Client: The site on this DUF1993 domain-containing protein from Alphaproteobacteria mixes greasy aromatic rings with charged loops. How does a minibinder cover the rings without stranding the charges?

The target: MTVSLYSVAVPPMLQILSATSGLLTKARAFCAEQGVAEAELAEIRLAPDMWPFSWQVRACTTYSASAVQALESGRHAPDFCDVPADFDVLDGMVADAIAVLRGVSPEVIDAAADKNVLYTIQDFGMNFTGADFITSFTLPSFHFHAAMVYAILRNQGLTIGKRDFLGRVLRKA

The 63-residue starting binder: MSRALPSPGAEQRAATELLRRLERRGELGSPDAEIAREAIVHNALNGSPSPRYARLIEEALRR

Backbone model:
Amino acid sequence: MTVSLYSVAVPPMLQILSATSGLLTKARAFCAEQGVAEAELAEIRLAPDMWPFSWQVRACTTYSASAVQALESGRHAPDFCDVPADFDVLDGMVADAIAVLRGVSPEVIDAAADKNVLYTIQDFGMNFTGADFITSFTLPSFHFHAAMVYAILRNQGLTIGKRDFLGRVLRKA
Amino acid sequence: MSRALPSPGAEQRAATELLRRLERRGELGSPDAEIAREAIVHNALNGSPSPRYARLIEEALRR
């Protein structure tokens, strides 16, 4: 079996994003059951100085679908504009990211492994190979934010565990 | 003890507005421009806004 950049990035991203979509559904059910406004939940922060739930969800797409698209272009310059406190928008972001990832070419992704990717915010920049961009920056960032989505919901009282975060792991049949 | 922090988006918009004003004044090399850029970078890389940058940007916008 040959391990490719595509295989270590895209199927695992789809796995976690699908699980995250499931967590959003459970969060909406929790709001309805508990009488909590969805907009209020979307603004919850795990600590006063951390990004709120809505920003954690958007960041899951930034460090998955958008980062994989950056392998193709050679540049990742995310814009961290406001995220509406609206679960229809959050659901849409995750669904769109899944659709993007399902459409990427394994051959295009694999060809990027030794090419340059520039990550930039304002005048700050980091140059990576495509492989290092994915394995050392993108995937750790993605998992960090996906874990924050899980953690905020668990802290709010949802009856969820590690299995809800992992979703359907990629098992050998 | 802790102050409520601005939303991450509000801080980013304020920093961006400050940079636009400073650009029009030819001051992109100024300390205020550096603070604005640092705030945007900090928010993006650290996953949090900073009360220090928020205050400094607010003060600079009043000038």

Consultant: It must match both shape and polarity. The target presents W55 on a helix, I121 and F124 on strands, and W51, F80, D49 and D82 on loops. Every structure and binding effect here is computed from models, not measured. Each mutant is compared with the current lead, initially the starting binder.

Client: Binder P8, in helix 1, rests against target W51, P52 and W55. Does P8D lose predicted affinity?

Consultant: Yes, a great deal, and no reliable pose emerges. Burying a carboxylate against those rings is probably costly.

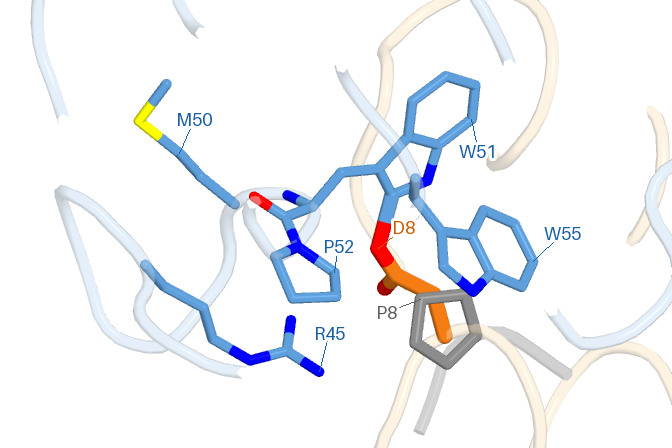
P8D near target W51, P52 and W55, with the old side chain gray, the new one orange and target residues blue. In every panel, a dashed line is a polar contact in that particular model; the text follows the consensus of the predictions, so the two can differ.

Client: Good or bad for modelled binding: P8I, at the same spot?

Consultant: Bad. Isoleucine touches target D49, M50, W51 and W55 but misses P52, and binder G47 loses its backbone hydrogen bond to W51. Hydrophobicity alone seems insufficient.

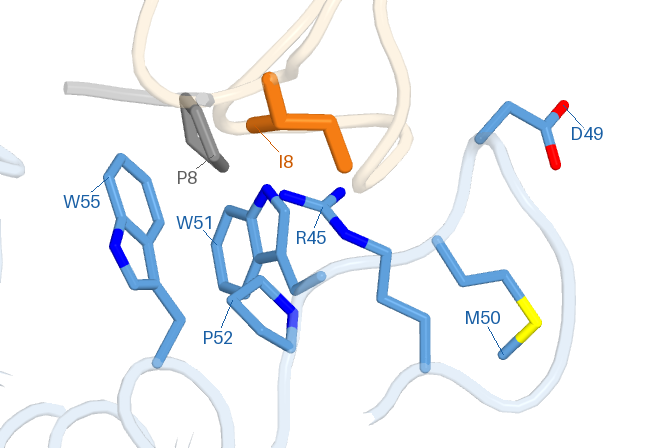
P8I with target D49, M50, W51, P52 and W55.

Client: Binder R37, in helix 2, contacts target Q122 and forms a salt bridge with D123. Is R37H predicted to be favourable or unfavourable?

Consultant: Unfavourable. Histidine keeps only Q122, probably being too short and too weakly charged to pair with D123.

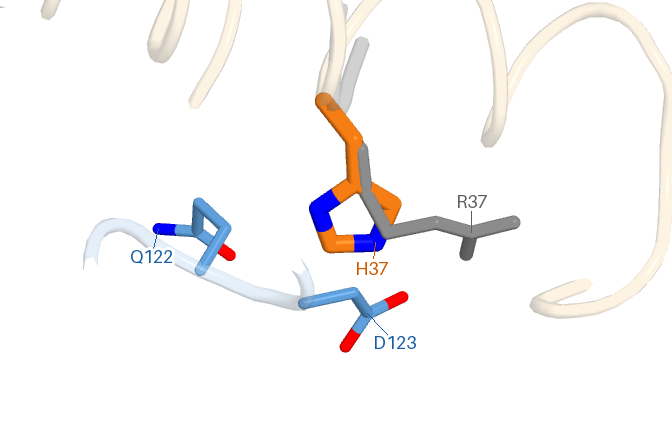
R37H with target Q122 and D123.

Client: Binder Q12 touches target F80, and A44 touches F80 and I121. Does Q12K with A44P cost predicted affinity?

Consultant: Yes, heavily, and the pose becomes uncertain. A charge beside F80 or a proline straining helix 2 could be responsible.

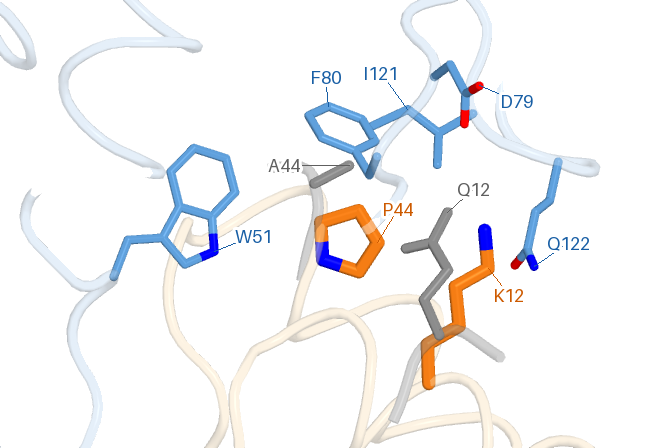
Q12K and A44P near target F80 and I121.

Client: In the binder's loop, G47 hydrogen-bonds to target W51, backbone to backbone, while P49 grazes D49 and W51. Good or bad in the models: G47S with P49M?

Consultant: Good, and this becomes the current lead. S47 lies against W51 and hydrogen-bonds to target H145, while M49 contacts target D49 and bonds to its backbone. Serine adds a hydroxyl and replacing proline frees an amide hydrogen, so either may help.

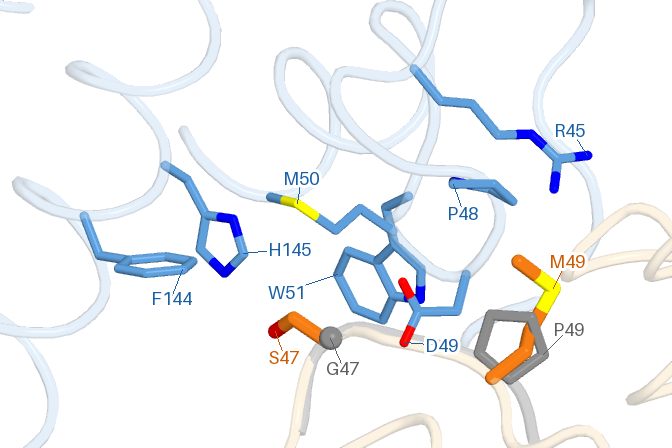
G47S and P49M with target D49, W51 and H145.

Client: Binder loop residue L5 touches target P48 and D49, and M49 holds D49. How do the predictions judge L5V with M49R?

Consultant: Unfavourable. V5 contacts target R45 and P48 but leaves D49. R49 keeps the backbone bond without gaining a salt bridge, so its charge apparently offers little compensation.

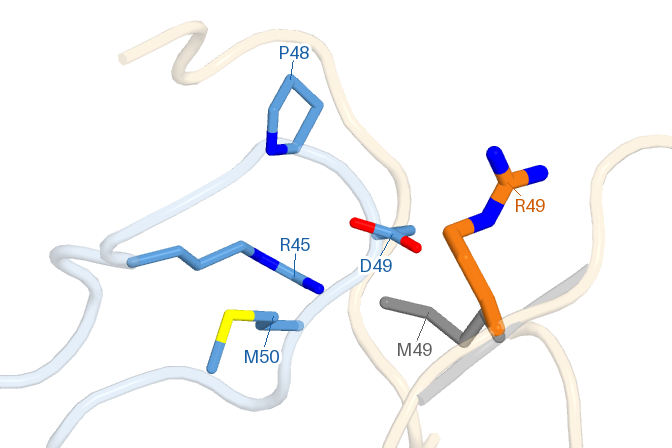
M49R with target P48, D49 and M50.

Client: Binder L45, in helix 2, leans on target F124. Does L45E lose modelled affinity?

Consultant: Yes. Glutamate still reaches F124, but an aromatic neighbour probably cannot repay the cost of stripping water from its charge.

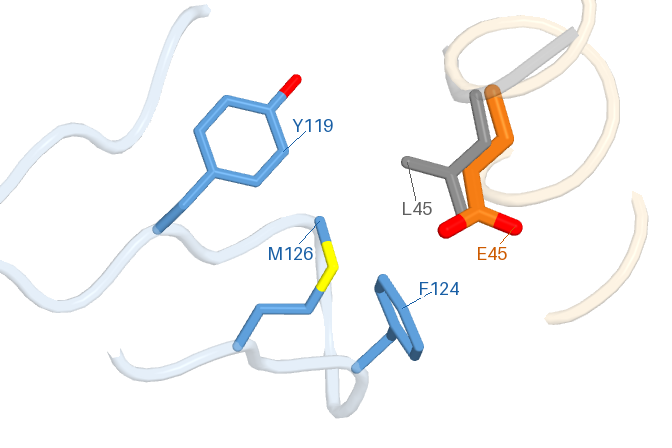
L45E with target Y119, F124 and M126.

Client: Binder S7 skims target R45, and G9, in helix 1, skims W55 and D82. Good or bad for predicted binding: S7Q with G9R?

Consultant: Bad. Q7 remains peripheral, while R9 forms salt bridges with target E43 and D82 and hydrogen bonds with S54 and the V83 backbone. However, binder P8 loses W55 and L5 loses D49, so the polar gains may displace more useful packing.

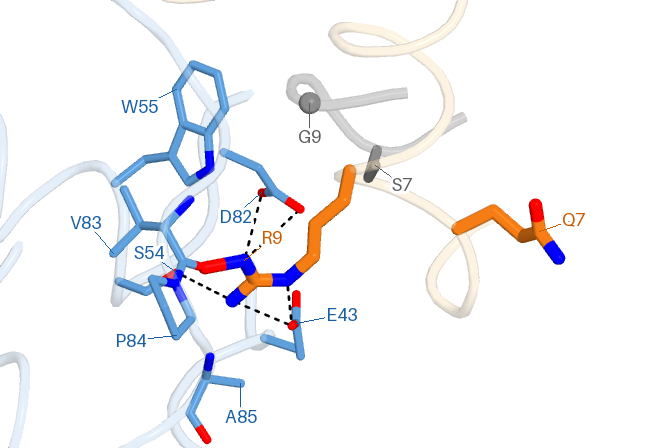
S7Q and G9R with target E43, S54, D82 and V83.

Client: Binder A44 meets target F80 and I121, and loop residue S48 brushes D49, M50 and W51. Is A44L with S48D expected to be favourable?

Consultant: Strongly unfavourable. Leucine finds no new partners, and D48 sits near target D49. Repulsion is plausible, though the two substitutions cannot be separated.

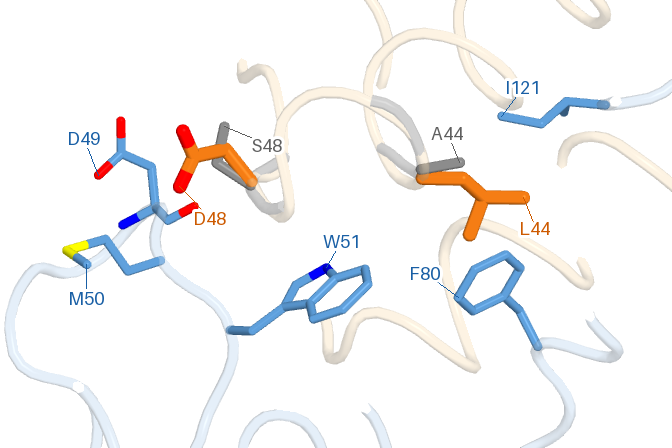
A44L and S48D with target D49, F80 and I121.

Client: In the current lead, helix 1 residue Q12 only grazes target W55 and F80. Does Q12Y lose predicted affinity?

Consultant: No, it gains affinity and is carried forward. Tyrosine packs against F80 and hydrogen-bonds to target Q122, so a ring with a polar tip seems to suit this mixed patch. The gain comes despite binder R37 losing its salt bridge.

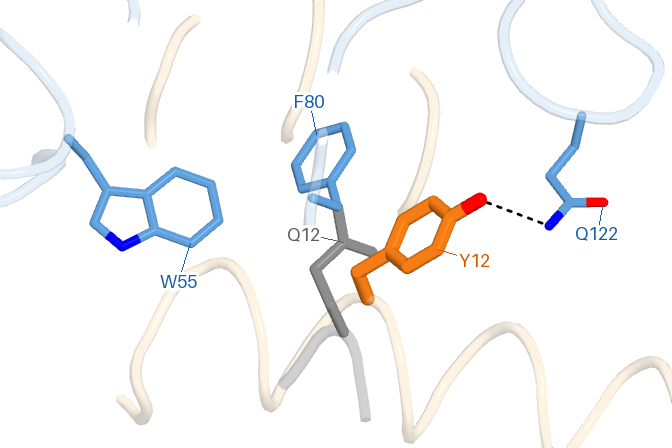
Q12Y with target W55, F80 and Q122.

Client: Binder P8 still covers target W51, P52 and W55, and I40, in helix 2, touches Q122. Good or bad in the models: P8V with I40M?

Consultant: Very bad. Both keep their partners, so the contacts explain little, although binder L5 loses a backbone hydrogen bond to target R45.

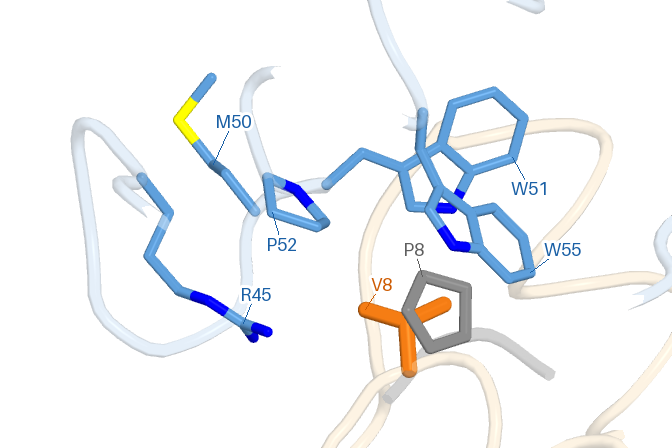
P8V with target W51, P52 and W55.

Client: In binder helix 1, A10 is just within reach of target D82, and R13 forms a salt bridge with it. What is the predicted verdict on A10D with R13Y?

Consultant: Unfavourable. Y13 has no stable contact, and D10 lies near D82. Trading attraction for repulsion is the likely cause.

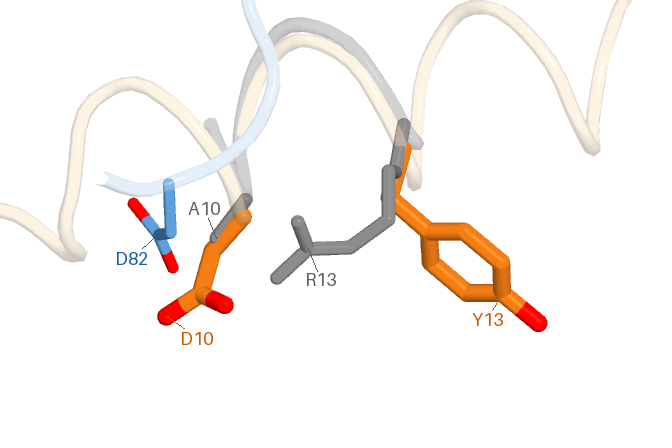
A10D and R13Y with target D82.

Client: Binder G9 lightly touches target W55, F80 and D82, and T16, further along the helix, grazes Q122. Does G9E with T16I lose modelled affinity?

Consultant: Yes, sharply. I16 stays marginal. E9 pairs with target R45 and contacts P52 and W55, which binder P8 gives up. As with arginine, a long side chain here may push the proline out of place.

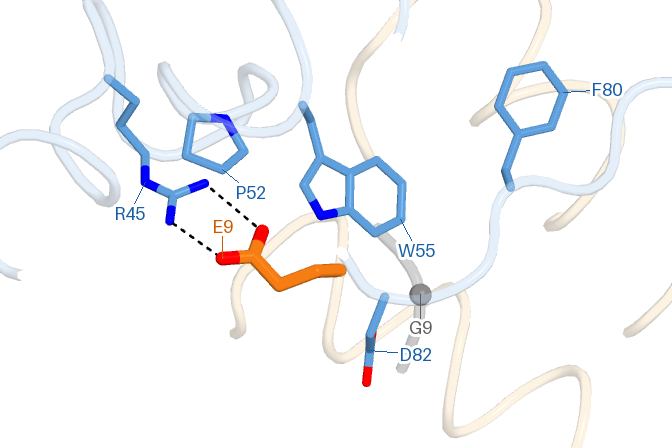
G9E with target R45, P52 and W55.

Client: Binder loop residue A4 skims target P48, and A44 still meets F80 and I121. Good or bad for predicted binding: A4R with A44P?

Consultant: Bad. R4 hardly reaches target E43, and P44 keeps alanine's partners. The contacts give no clear reason, but both mutants containing A44P lose ground, consistent with helix strain.

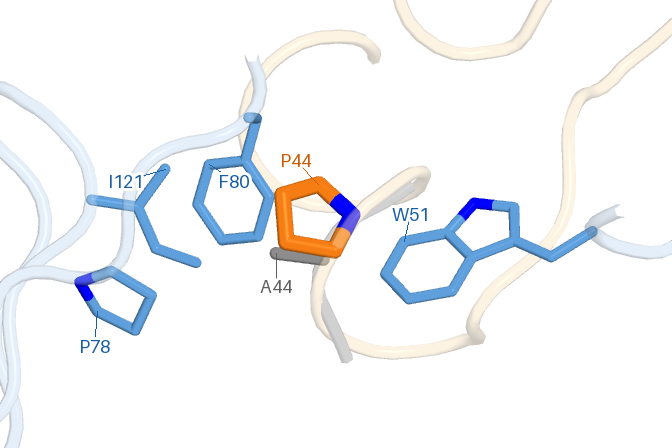
A44P with target W51, P78, F80 and I121.

Client: Now P8N with T16S, where the binder's proline sits on target W51, P52 and W55 and its threonine brushes Q122. Favourable or unfavourable in the models?

Consultant: Highly unfavourable. N8 leaves the rings for target E43, and S16 has no lasting contact. A polar amide probably cannot replace proline's fit.

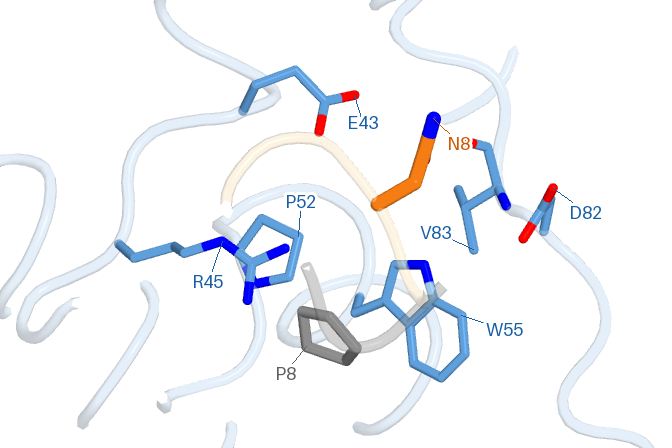
P8N, with the old binder laid onto the new pose, near target E43, P52 and W55.

Client: Binder L5 touches target D49 and bonds through its backbone to R45, while A44 contacts F80 and I121. Does L5I with A44F lose predicted affinity?

Consultant: No, it gains, becoming the current lead. I5 keeps those contacts and adds target P48. F44 reaches W51, W55 and P78 as well as F80 and I121, apparently filling an aromatic pocket. That looks the larger contribution, though neither substitution is tested alone.

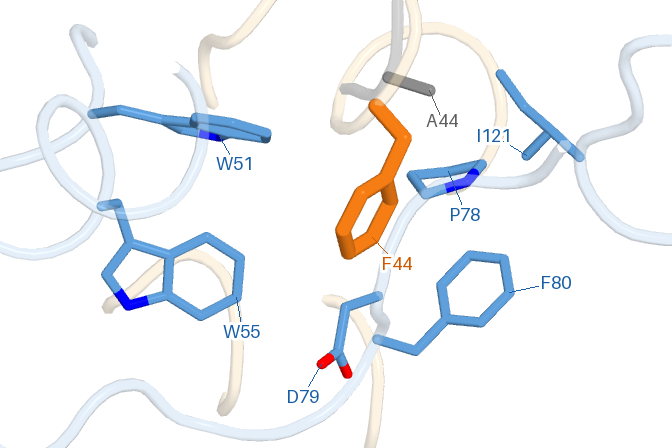
A44F with target W51, W55, P78, F80 and I121.

Client: Binder R3, in the opening loop, and L19, in helix 1, have no steady partners. Good or bad for modelled binding: R3Y with L19V?

Consultant: Neither, so the current lead stays. Neither replacement engages the target, which probably explains the indifference.

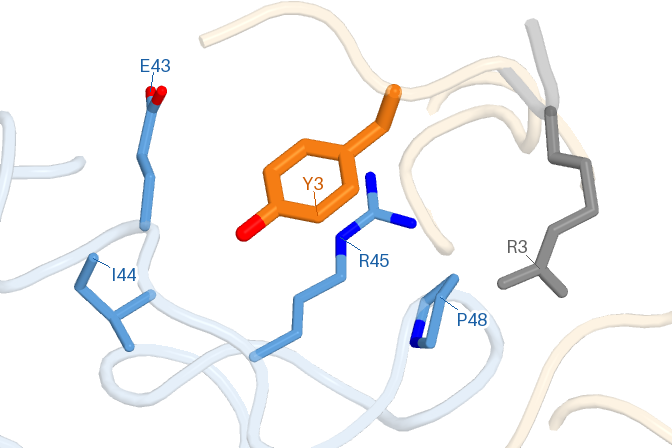
R3Y, with the old binder laid onto the new pose, near target R45 and P48.

Client: And is L19I alone, at that non-contacting position, predicted to be favourable or unfavourable?

Consultant: It looks neutral and is not kept. Binder P6 loses a backbone bond to target R45, but isoleucine itself stays off the interface, likely making this a conservative swap.

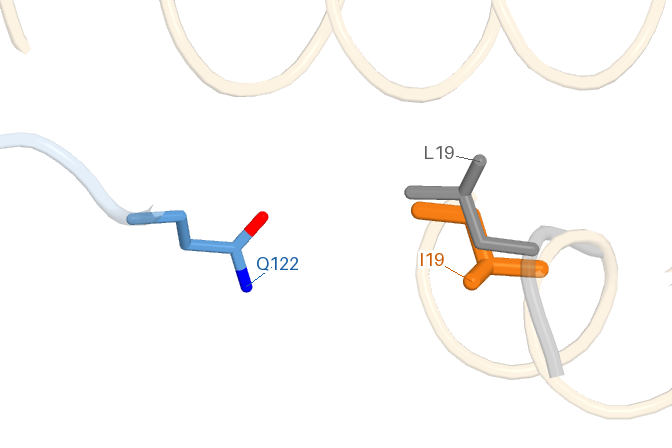
L19I with target Q122.

Client: Does P8W, replacing the binder's proline against target W51, P52 and W55, lose predicted affinity?

Consultant: Yes, severely. Tryptophan keeps those partners and adds target R45 and D49, but binder I5 loses its hold on R45, P48 and D49. The bulky ring probably crowds out the neighbouring loop.

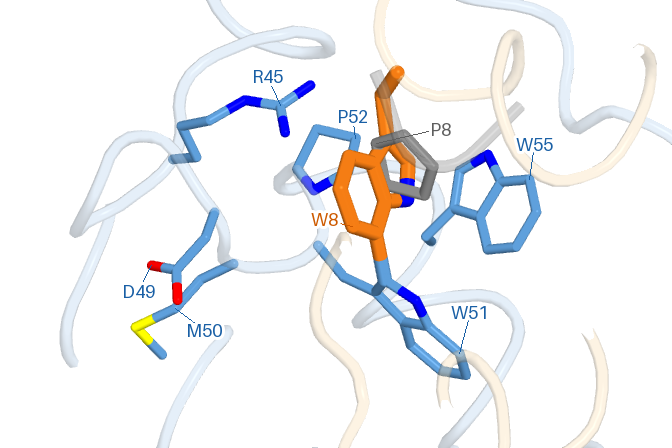
P8W, with the old binder laid onto the new pose, near target R45, D49, W51 and W55.

Client: Which design is best overall?

Consultant: The one carrying L5I, Q12Y, A44F, G47S and P49M. It is predicted to bind far better than the start, with a confidently modelled interface.

Its sequence: MSRAIPSPGAEYRAATELLRRLERRGELGSPDAEIAREAIVHNFLNSSMSPRYARLIEEALRR

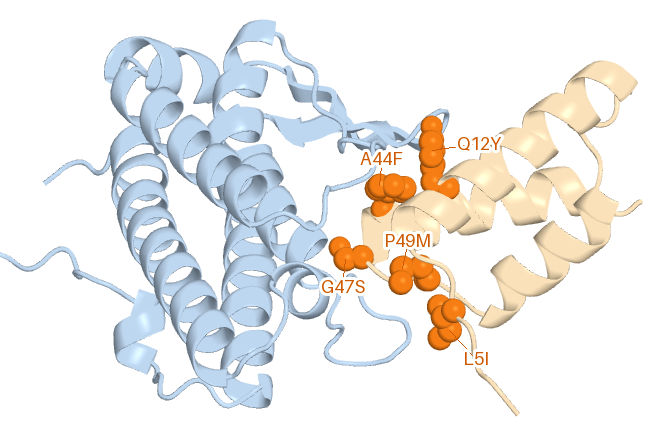
The final complex, with the target pale blue, the binder pale orange and side chains that differ from the start as orange spheres.

Client: So what does this target want from a binder?

Consultant: The predictions favor rings at the centre: binder P8 against target W51, P52 and W55, F44 in the pocket between W51 and I121, and Y12 spanning F80 and Q122. Binder V41 and L45 supply hydrophobic cover for target F124, with L45 also reaching I121 and F137.

Around that core, they favor binder R13 opposite target D82, I5 beside P48 and D49, a small hydroxyl-bearing residue at 47 for H145, and a residue at 49 whose backbone can bond to target D49.

They disfavor every tested replacement of binder P8, charge at 45 and histidine at 37. On evidence from paired substitutions, they also argue against long side chains at 9, proline at 44 and acids near target D49 or D82. Extra contacts seem to pay only when existing packing survives.